The target is the iron-sulfur cluster repair protein YtfE from Pseudomonadota.

Target sequence: MSSPTQLLPDHHKYCDDLFVAAEDAAARADWAAATTACNHFRAQMAAHFEAEETVLFPDFEATTGMSDGPTQMMRYEHEQMRSLLEQLAQACAARDGGGYAGVAETLLMLLQQHNMKEENILYPMCDQALGSRAQAVGAQMSALLERAGA

Starting minibinder sequence: RRRPLFSMALPDLIRRLLFGDDGDAEIVEEDGEIWLYLTDRHGHSARDRASDDPIRVFDEFDRFVEENPDATRDELEDEFFRLRRQ

Structure prediction before any mutation:
């Protein structure tokens, strides 16, 4: 039985593994493998953002009344990362190893800071706000993550 | 009931990381427990009781601040993220 505060850090680690797999393939100039790995990484990141933006963040915002706080910052950072994820795909299509590496370095720095803020600050606050709803919210989010993985 | 525990470096860093310039963050001791309070520009607030893992990061960061009173903002941010990567 997983609450969002257990589910989401595990998914962060899964996405980190996918990031590494895509970066490794691109570094080898194996563009068929890099495209496949990059698309898988991007799909999982998109699902992560969707689960947060449609389920977790709205629950936090409604419960606390805080809509101009940490969840707004996380939504802003999601948009920055969406742009970088598209640039990774463009680098794969162009078979551009230097471009991929540059975008990946920028994304890694943003992603590490983003995930740290969520795991150490925001998710615990969300857990406080969820209370008895944690199981139901976790099931909703898990369903979204599973659909994107299909 | 709340009592501020810390220098302003870590709450100020958390405020900037999560709100930019338009909110507030405070780490306080209440009844033997440590809480992080966030308050947005409209006065809405949320709090979290620190767990063992988040407290390790907070405690080690405060020690860094005490040991490095001349640390720049960039050095404080670098140290916070370094602690997180552990």
């Amino acid at each position: 039985m997983s609450s969002p505060t257990q589910l989401l850090p595990d998914h962060h680690k899964y996405c980190d593994d996918l990031f590494v797999a895509a970066e490794d393939a691109a570094a080898r100039a194996d563009w068929a493998a890099a495209t496949t790995a990059c698309n898988h990484f991007r799909a999982q990141m998109a699902a992560h953002f969707e689960a947060e933006e449609t389920v977790l963040f709205p629950d936090f915002e409604a419960t606390t009344g805080m809509s101009d706080g940490p969840t707004q910052m996380m939504r802003y950072e999601h948009e920055q990362m969406r742009s970088l994820l598209e640039q990774l795909a463009q680098a794969c299509a162009a078979r551009d190893g230097g471009g991929y590496a540059g975008v990946a370095e920028t994304l890694l720095m943003l992603l590490q800071q983003h995930n740290m803020k969520e795991e150490n600050i925001l998710y615990p606050m969300c857990d406080q706000a969820l209370g008895s709803r944690a199981q139901a919210v976790g099931a909703q989010m898990s369903a979204l993550l599973e659909r994107a993985g299909a | 009931r709340r009592r501020p525990l810390f220098s302003m470096a870590l709450p100020d860093l958390i405020r900037r990381l999560l709100f930019g310039d338009d909110g507030d963050a405070e780490i306080v001791e209440e009844d033997g427990e440590i809480w992080l309070y966030l308050t947005d520009r409209h006065g809405h607030s949320a709090r979290d009781r620190a767990s063992d893992d988040p407290i390790r990061v907070f405690d080690e960061f405060d020690r860094f601040v005490e040991e490095n009173p001349d640390a720049t903002r960039d050095e404080l941010e670098d140290e916070f993220f370094r602690l997180r990567r552990q």

All structures, and all judgments of whether a substitution helps, harms or preserves binding, are computed rather than measured.

## Design 1: L18F

Leu18 lies in the binder's first helix, and its contacts are unknown because the starting design cannot be placed reliably on the target. With L18F in place, the binder is predicted to outbind the starting design, and it becomes the working design. Phe18 nestles among target residues Pro70, Met74, Lys117 and Ile121. The aromatic ring probably fills this largely nonpolar site better than leucine does.

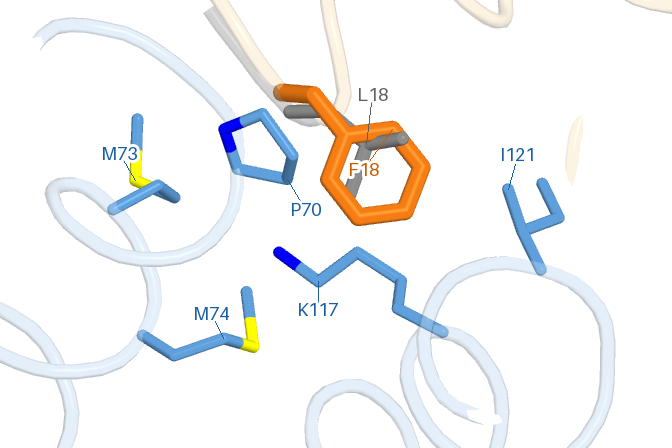
L18F, with the old side chain in gray, the new one in orange, and target residues Pro70, Met73, Met74, Lys117 and Ile121 in blue. Here and below, any dashes link polar atoms that lie close in one sampled model; some don't hold up in repeat predictions, and the text doesn't count them.

## Design 2: R84L

Arg84, in the binder's third helix, rests against the target's Asn120 and hydrogen bonds to its backbone. For the R84L variant, predicted affinity rises sharply relative to the working design, and the substitution is kept. Leu84 gives up the hydrogen bond but touches both Asn120 and the target's Met116, which binder Arg85 now reaches too. Covering this methionine is apparently worth more than the polar contact.

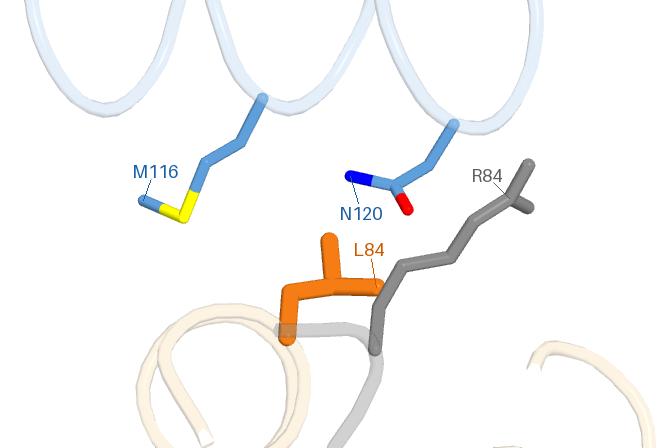
R84L beside target Met116 and Asn120, with the old binder superimposed on the new pose.

## Design 3: F81L

One turn away, binder Phe81 lies across the target's Gln113, Met116 and Lys117. In the model, F81L seems highly unfavorable to binding, so phenylalanine stays. Leu81 retains only the Gln113 contact, suggesting that it lacks the reach and breadth to span this stretch of target helix.

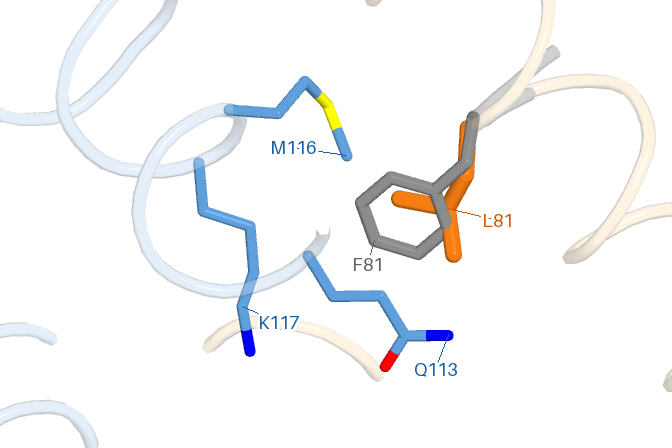
F81L with target Gln113, Met116 and Lys117.

## Design 4: L84I

L84I replaces the leucine that contacts target Met116 and Asn120 with its isomer. In silico, the variant's affinity declines steeply relative to the working design, which keeps Leu84. No reliable binding pose emerges. Isoleucine branches closer to the backbone and may suit the helix or the target surface less well, so hydrophobicity alone does not appear sufficient.

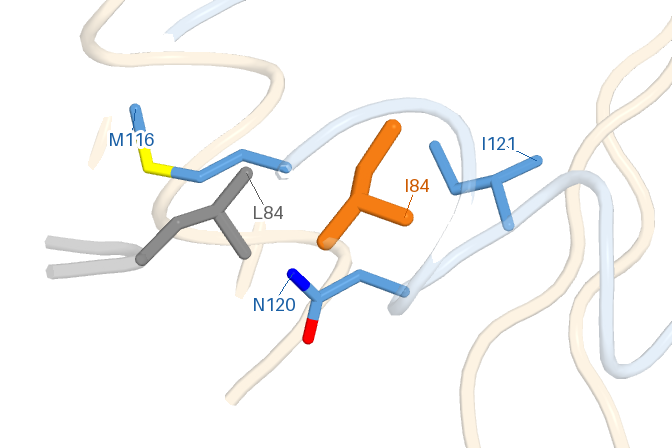
L84I superimposed on the earlier design's pose, near target Met116, Asn120 and Ile121.

## Design 5: E33G

Glu33, in the binder's second strand, makes no consistent contact with the target. Versus the working design, E33G is predicted to bind much worse, and it is dropped. Gly33 has no regular partner either, so the contacts do not explain the loss. Glycine's flexibility may destabilize the strand.

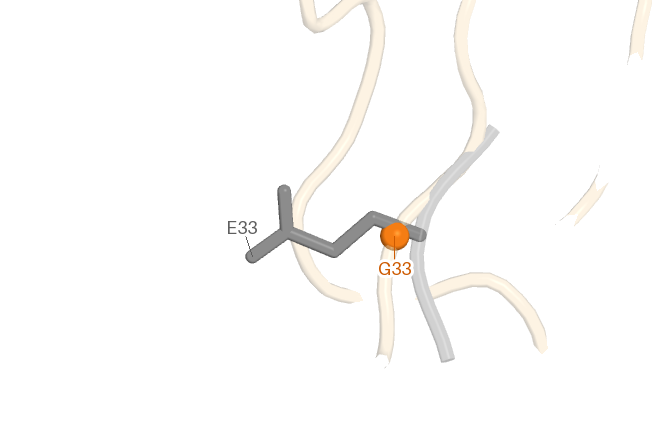
E33G, with no target residue near enough to be drawn.

## Design 6: L17I

Leu17, in the binder's first helix, leans on target Lys117 and forms a hydrogen bond to it through its own backbone. Carrying L17I, the binder forms a modelled interaction far weaker than that of the working design, so Leu17 remains. The variant cannot be positioned with confidence. Branching at the β-carbon may disturb the helix just beside Phe18.

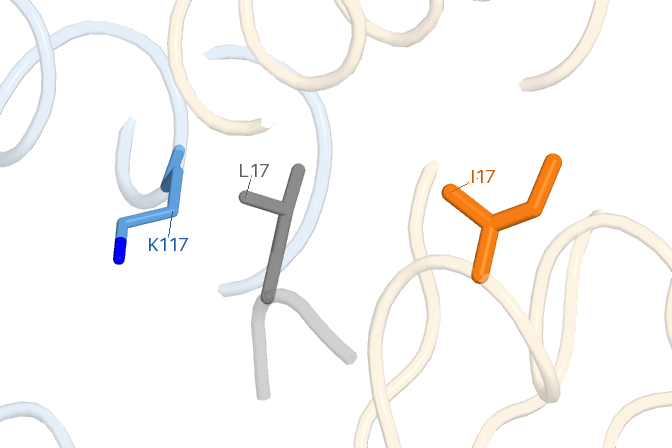
L17I superimposed on the earlier design's pose, beside target Lys117.

## Design 7: H44S

His44, in the binder's third strand, touches target loop residues Gly65 and Met66 and hydrogen bonds to the Gly65 backbone. With H44S in place, the binder is predicted to underperform the working design, and histidine is retained. Ser44 preserves the same partners and the hydrogen bond, leaving the cause unclear. The smaller side chain may cover less of the loop.

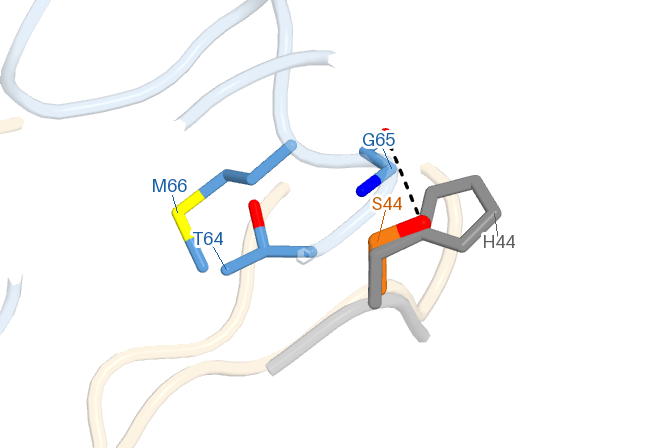
H44S with target Thr64, Gly65 and Met66.

## Design 8: F18Y

F18Y adds a hydroxyl to the ring that sits among target Pro70, Met74, Lys117 and Ile121. For this variant, computed affinity falls far below that of the working design, and Phe18 stays. The complex no longer has a dependable pose. The hydroxyl probably crowds the site or is buried without a hydrogen-bonding partner.

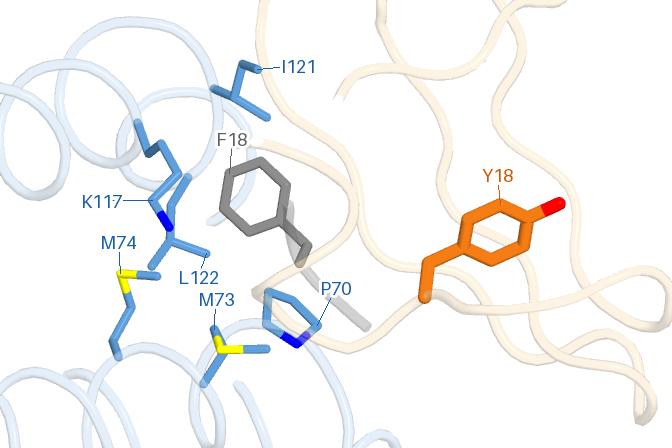
F18Y superimposed on the earlier design's pose, among target Pro70, Met73, Met74, Lys117, Ile121 and Leu122.

## Design 9: D48M

Asp48, in the binder's third strand, sits against target Pro124 and Met125. Placed in the working design, D48M seems favorable to predicted binding, and it is carried forward. Met48 keeps both contacts and extends to target Ile121. A flexible, nonpolar side chain likely suits this hydrophobic patch better than a carboxylate, which is costly to withdraw from water.

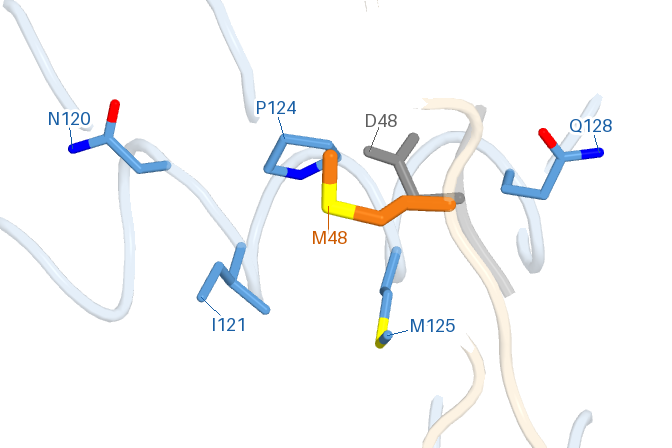
D48M with target Asn120, Ile121, Pro124, Met125 and Gln128.

## Design 10: R16F

Arg16, in the binder's first helix, has no lasting contact with the target. In silico, the R16F variant's affinity is on par with the working design, which is left unchanged. Binder Ile14 gains a contact with target Ile121, but Phe16 itself finds no partner, which probably explains why the ring adds nothing.

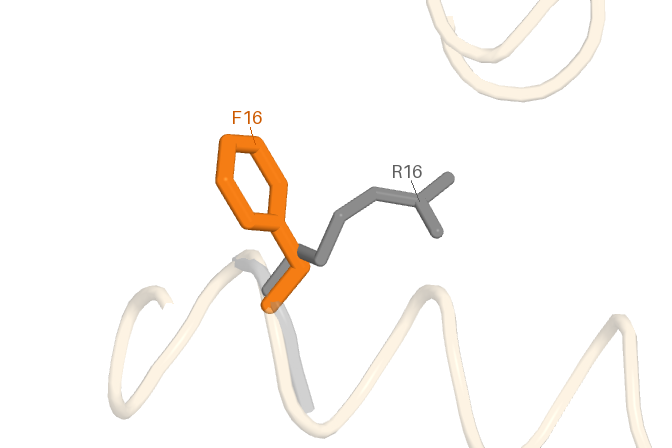
R16F, with no target residue close enough to show.

## Design 11: L17T

L17T alters the leucine that touches target Lys117 and hydrogen bonds to it through the main chain. Versus the working design, the variant is expected to bind much worse and is set aside. Thr17 still meets Lys117, but the hydrogen bond is gone. Threonine and isoleucine are both β-branched, which suggests that this shape distorts the local helix whatever its polarity.

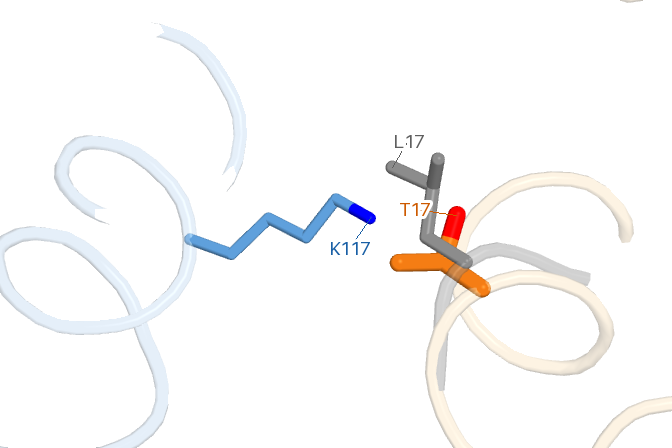
L17T beside target Lys117.

## Design 12: S45T

Ser45, in the binder's third strand, only grazes target Thr64 and Met66. Carrying S45T, the binder forms a predicted interaction that matches that of the working design, so serine stays. Thr45 makes the same faint contacts, while binder Ala46 comes against target Met125. The added methyl group seems too peripheral to matter.

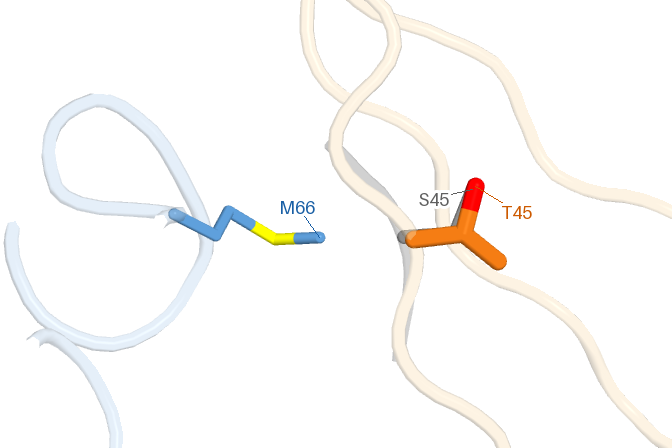
S45T beside target Met66.

## Design 13: P54L

Pro54, in the binder's second helix, does not consistently reach the target. With P54L in place, the binder is predicted to outbind the working design, and the substitution is adopted. Leu54 just brushes target Asn120 and Ile121, while target Met125 gains a contact with binder Ala46 and loses one with binder Leu36. With so little direct contact, the benefit may come from a more regular helix or a small shift in packing.

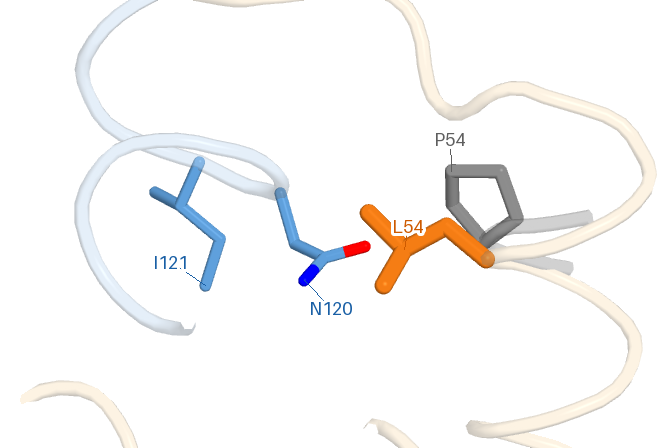
P54L with target Asn120 and Ile121.

## Design 14: F81A

F81A removes the ring that spans target Gln113, Met116 and Lys117. For this variant, predicted affinity falls relative to the working design, and Phe81 is retained. Ala81 scarcely reaches Met116, and binder Arg85 loses its contact with that methionine. As with leucine, a smaller side chain apparently leaves too much of the target helix uncovered.

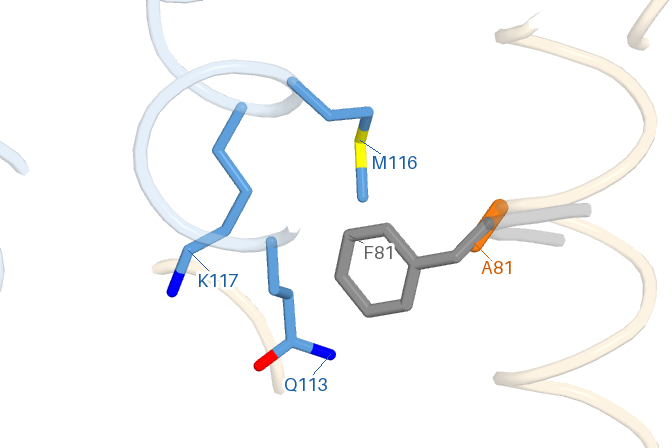
F81A with target Gln113, Met116 and Lys117.

## Design 15: S45Q

S45Q puts a longer polar side chain where serine skims target Thr64 and Met66. In the model, it seems inconsequential for binding and is not kept. Gln45 touches those residues just as lightly, although binder Leu36 regains target Met125. Together with S45T, this suggests a tolerant position at the rim of the interface.

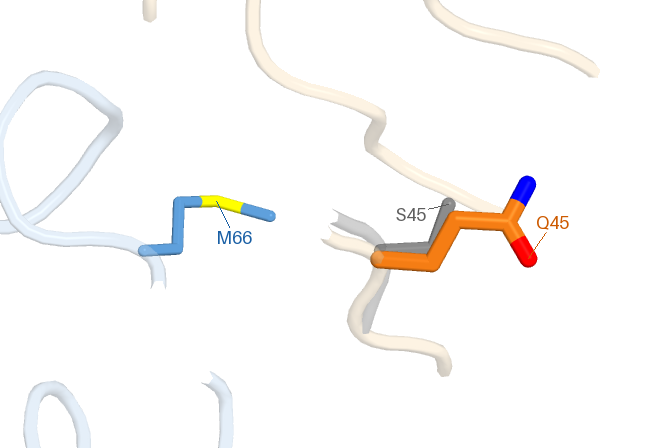
S45Q beside target Met66.

## Design 16: R47M

Arg47, in the binder's third strand, makes glancing contact with target Met125 and Gln128. In silico, the R47M variant's affinity is level with the working design, which keeps arginine. Met47 settles against Gln128, and binder Leu36 again meets Met125. A nonpolar side chain probably gains little against a polar glutamine.

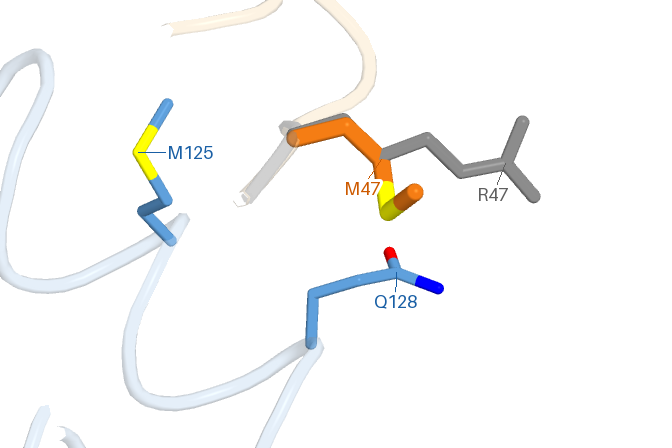
R47M with target Met125 and Gln128.

## Design 17: I14L

Ile14, in the binder's first helix, has no persistent target contact in the working design. Versus that design, I14L is predicted to bind about equally well, and it is not adopted. Leu14 comes just within reach of target Ile121, probably too lightly to contribute.

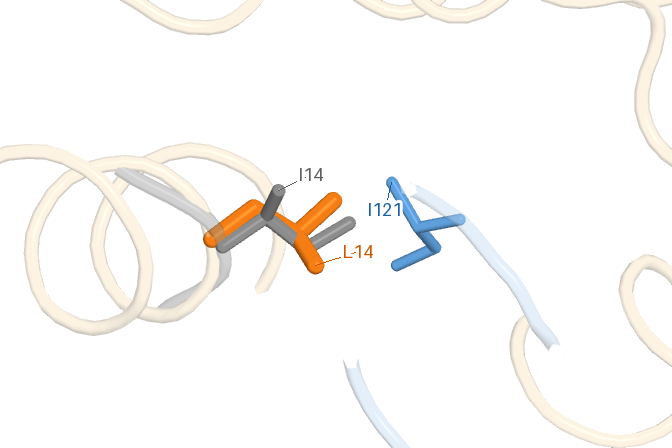
I14L beside target Ile121.

## The final design

The best design overall is Design 13, which carries L18F/D48M/P54L/R84L. It has a confidently modelled interface and is predicted to bind far better than the starting design.

Final sequence: RRRPLFSMALPDLIRRLFFGDDGDAEIVEEDGEIWLYLTDRHGHSARMRASDDLIRVFDEFDRFVEENPDATRDELEDEFFRLLRQ

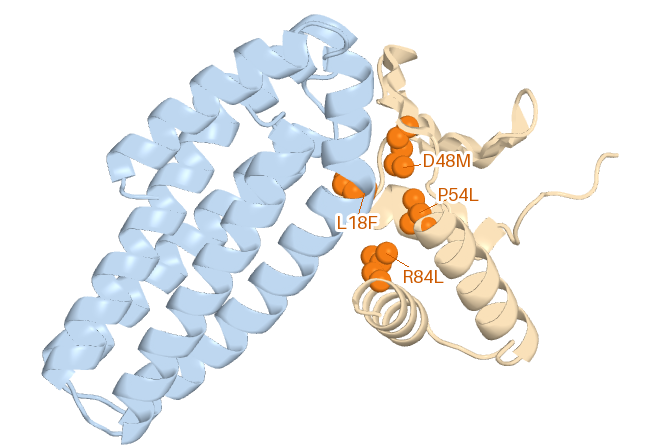
The final complex, with the target in pale blue, the binder in pale orange, and side chains that differ from the start as orange spheres.

The predictions favor a binder that covers the nonpolar surface of YtfE's helices with closely fitting side chains. They prefer phenylalanine at binder position 18, against target Pro70, Met74, Lys117 and Ile121, and again at 81, across target Gln113, Met116 and Lys117. Leucine is favored at 17, beside target Lys117, and at 84, against target Met116 and Asn120. Methionine at 48 suits the target's Ile121, Pro124 and Met125, and leucine is preferred to proline at 54.

Polar contacts lie along a target loop, where binder His44 hydrogen bonds to the Gly65 backbone and is favored over serine. Binder Arg41 and His42 also engage target Asp68, although neither is varied here. The substitutions tried at binder positions 14, 16, 45 and 47 make little predicted difference.

The predictions argue against a charged side chain like aspartate at 48 or arginine at 84, β-branching at 17 or 84, a ring hydroxyl at 18, and smaller side chains at 81. They also disfavor glycine at strand position 33, even though it lies outside the interface.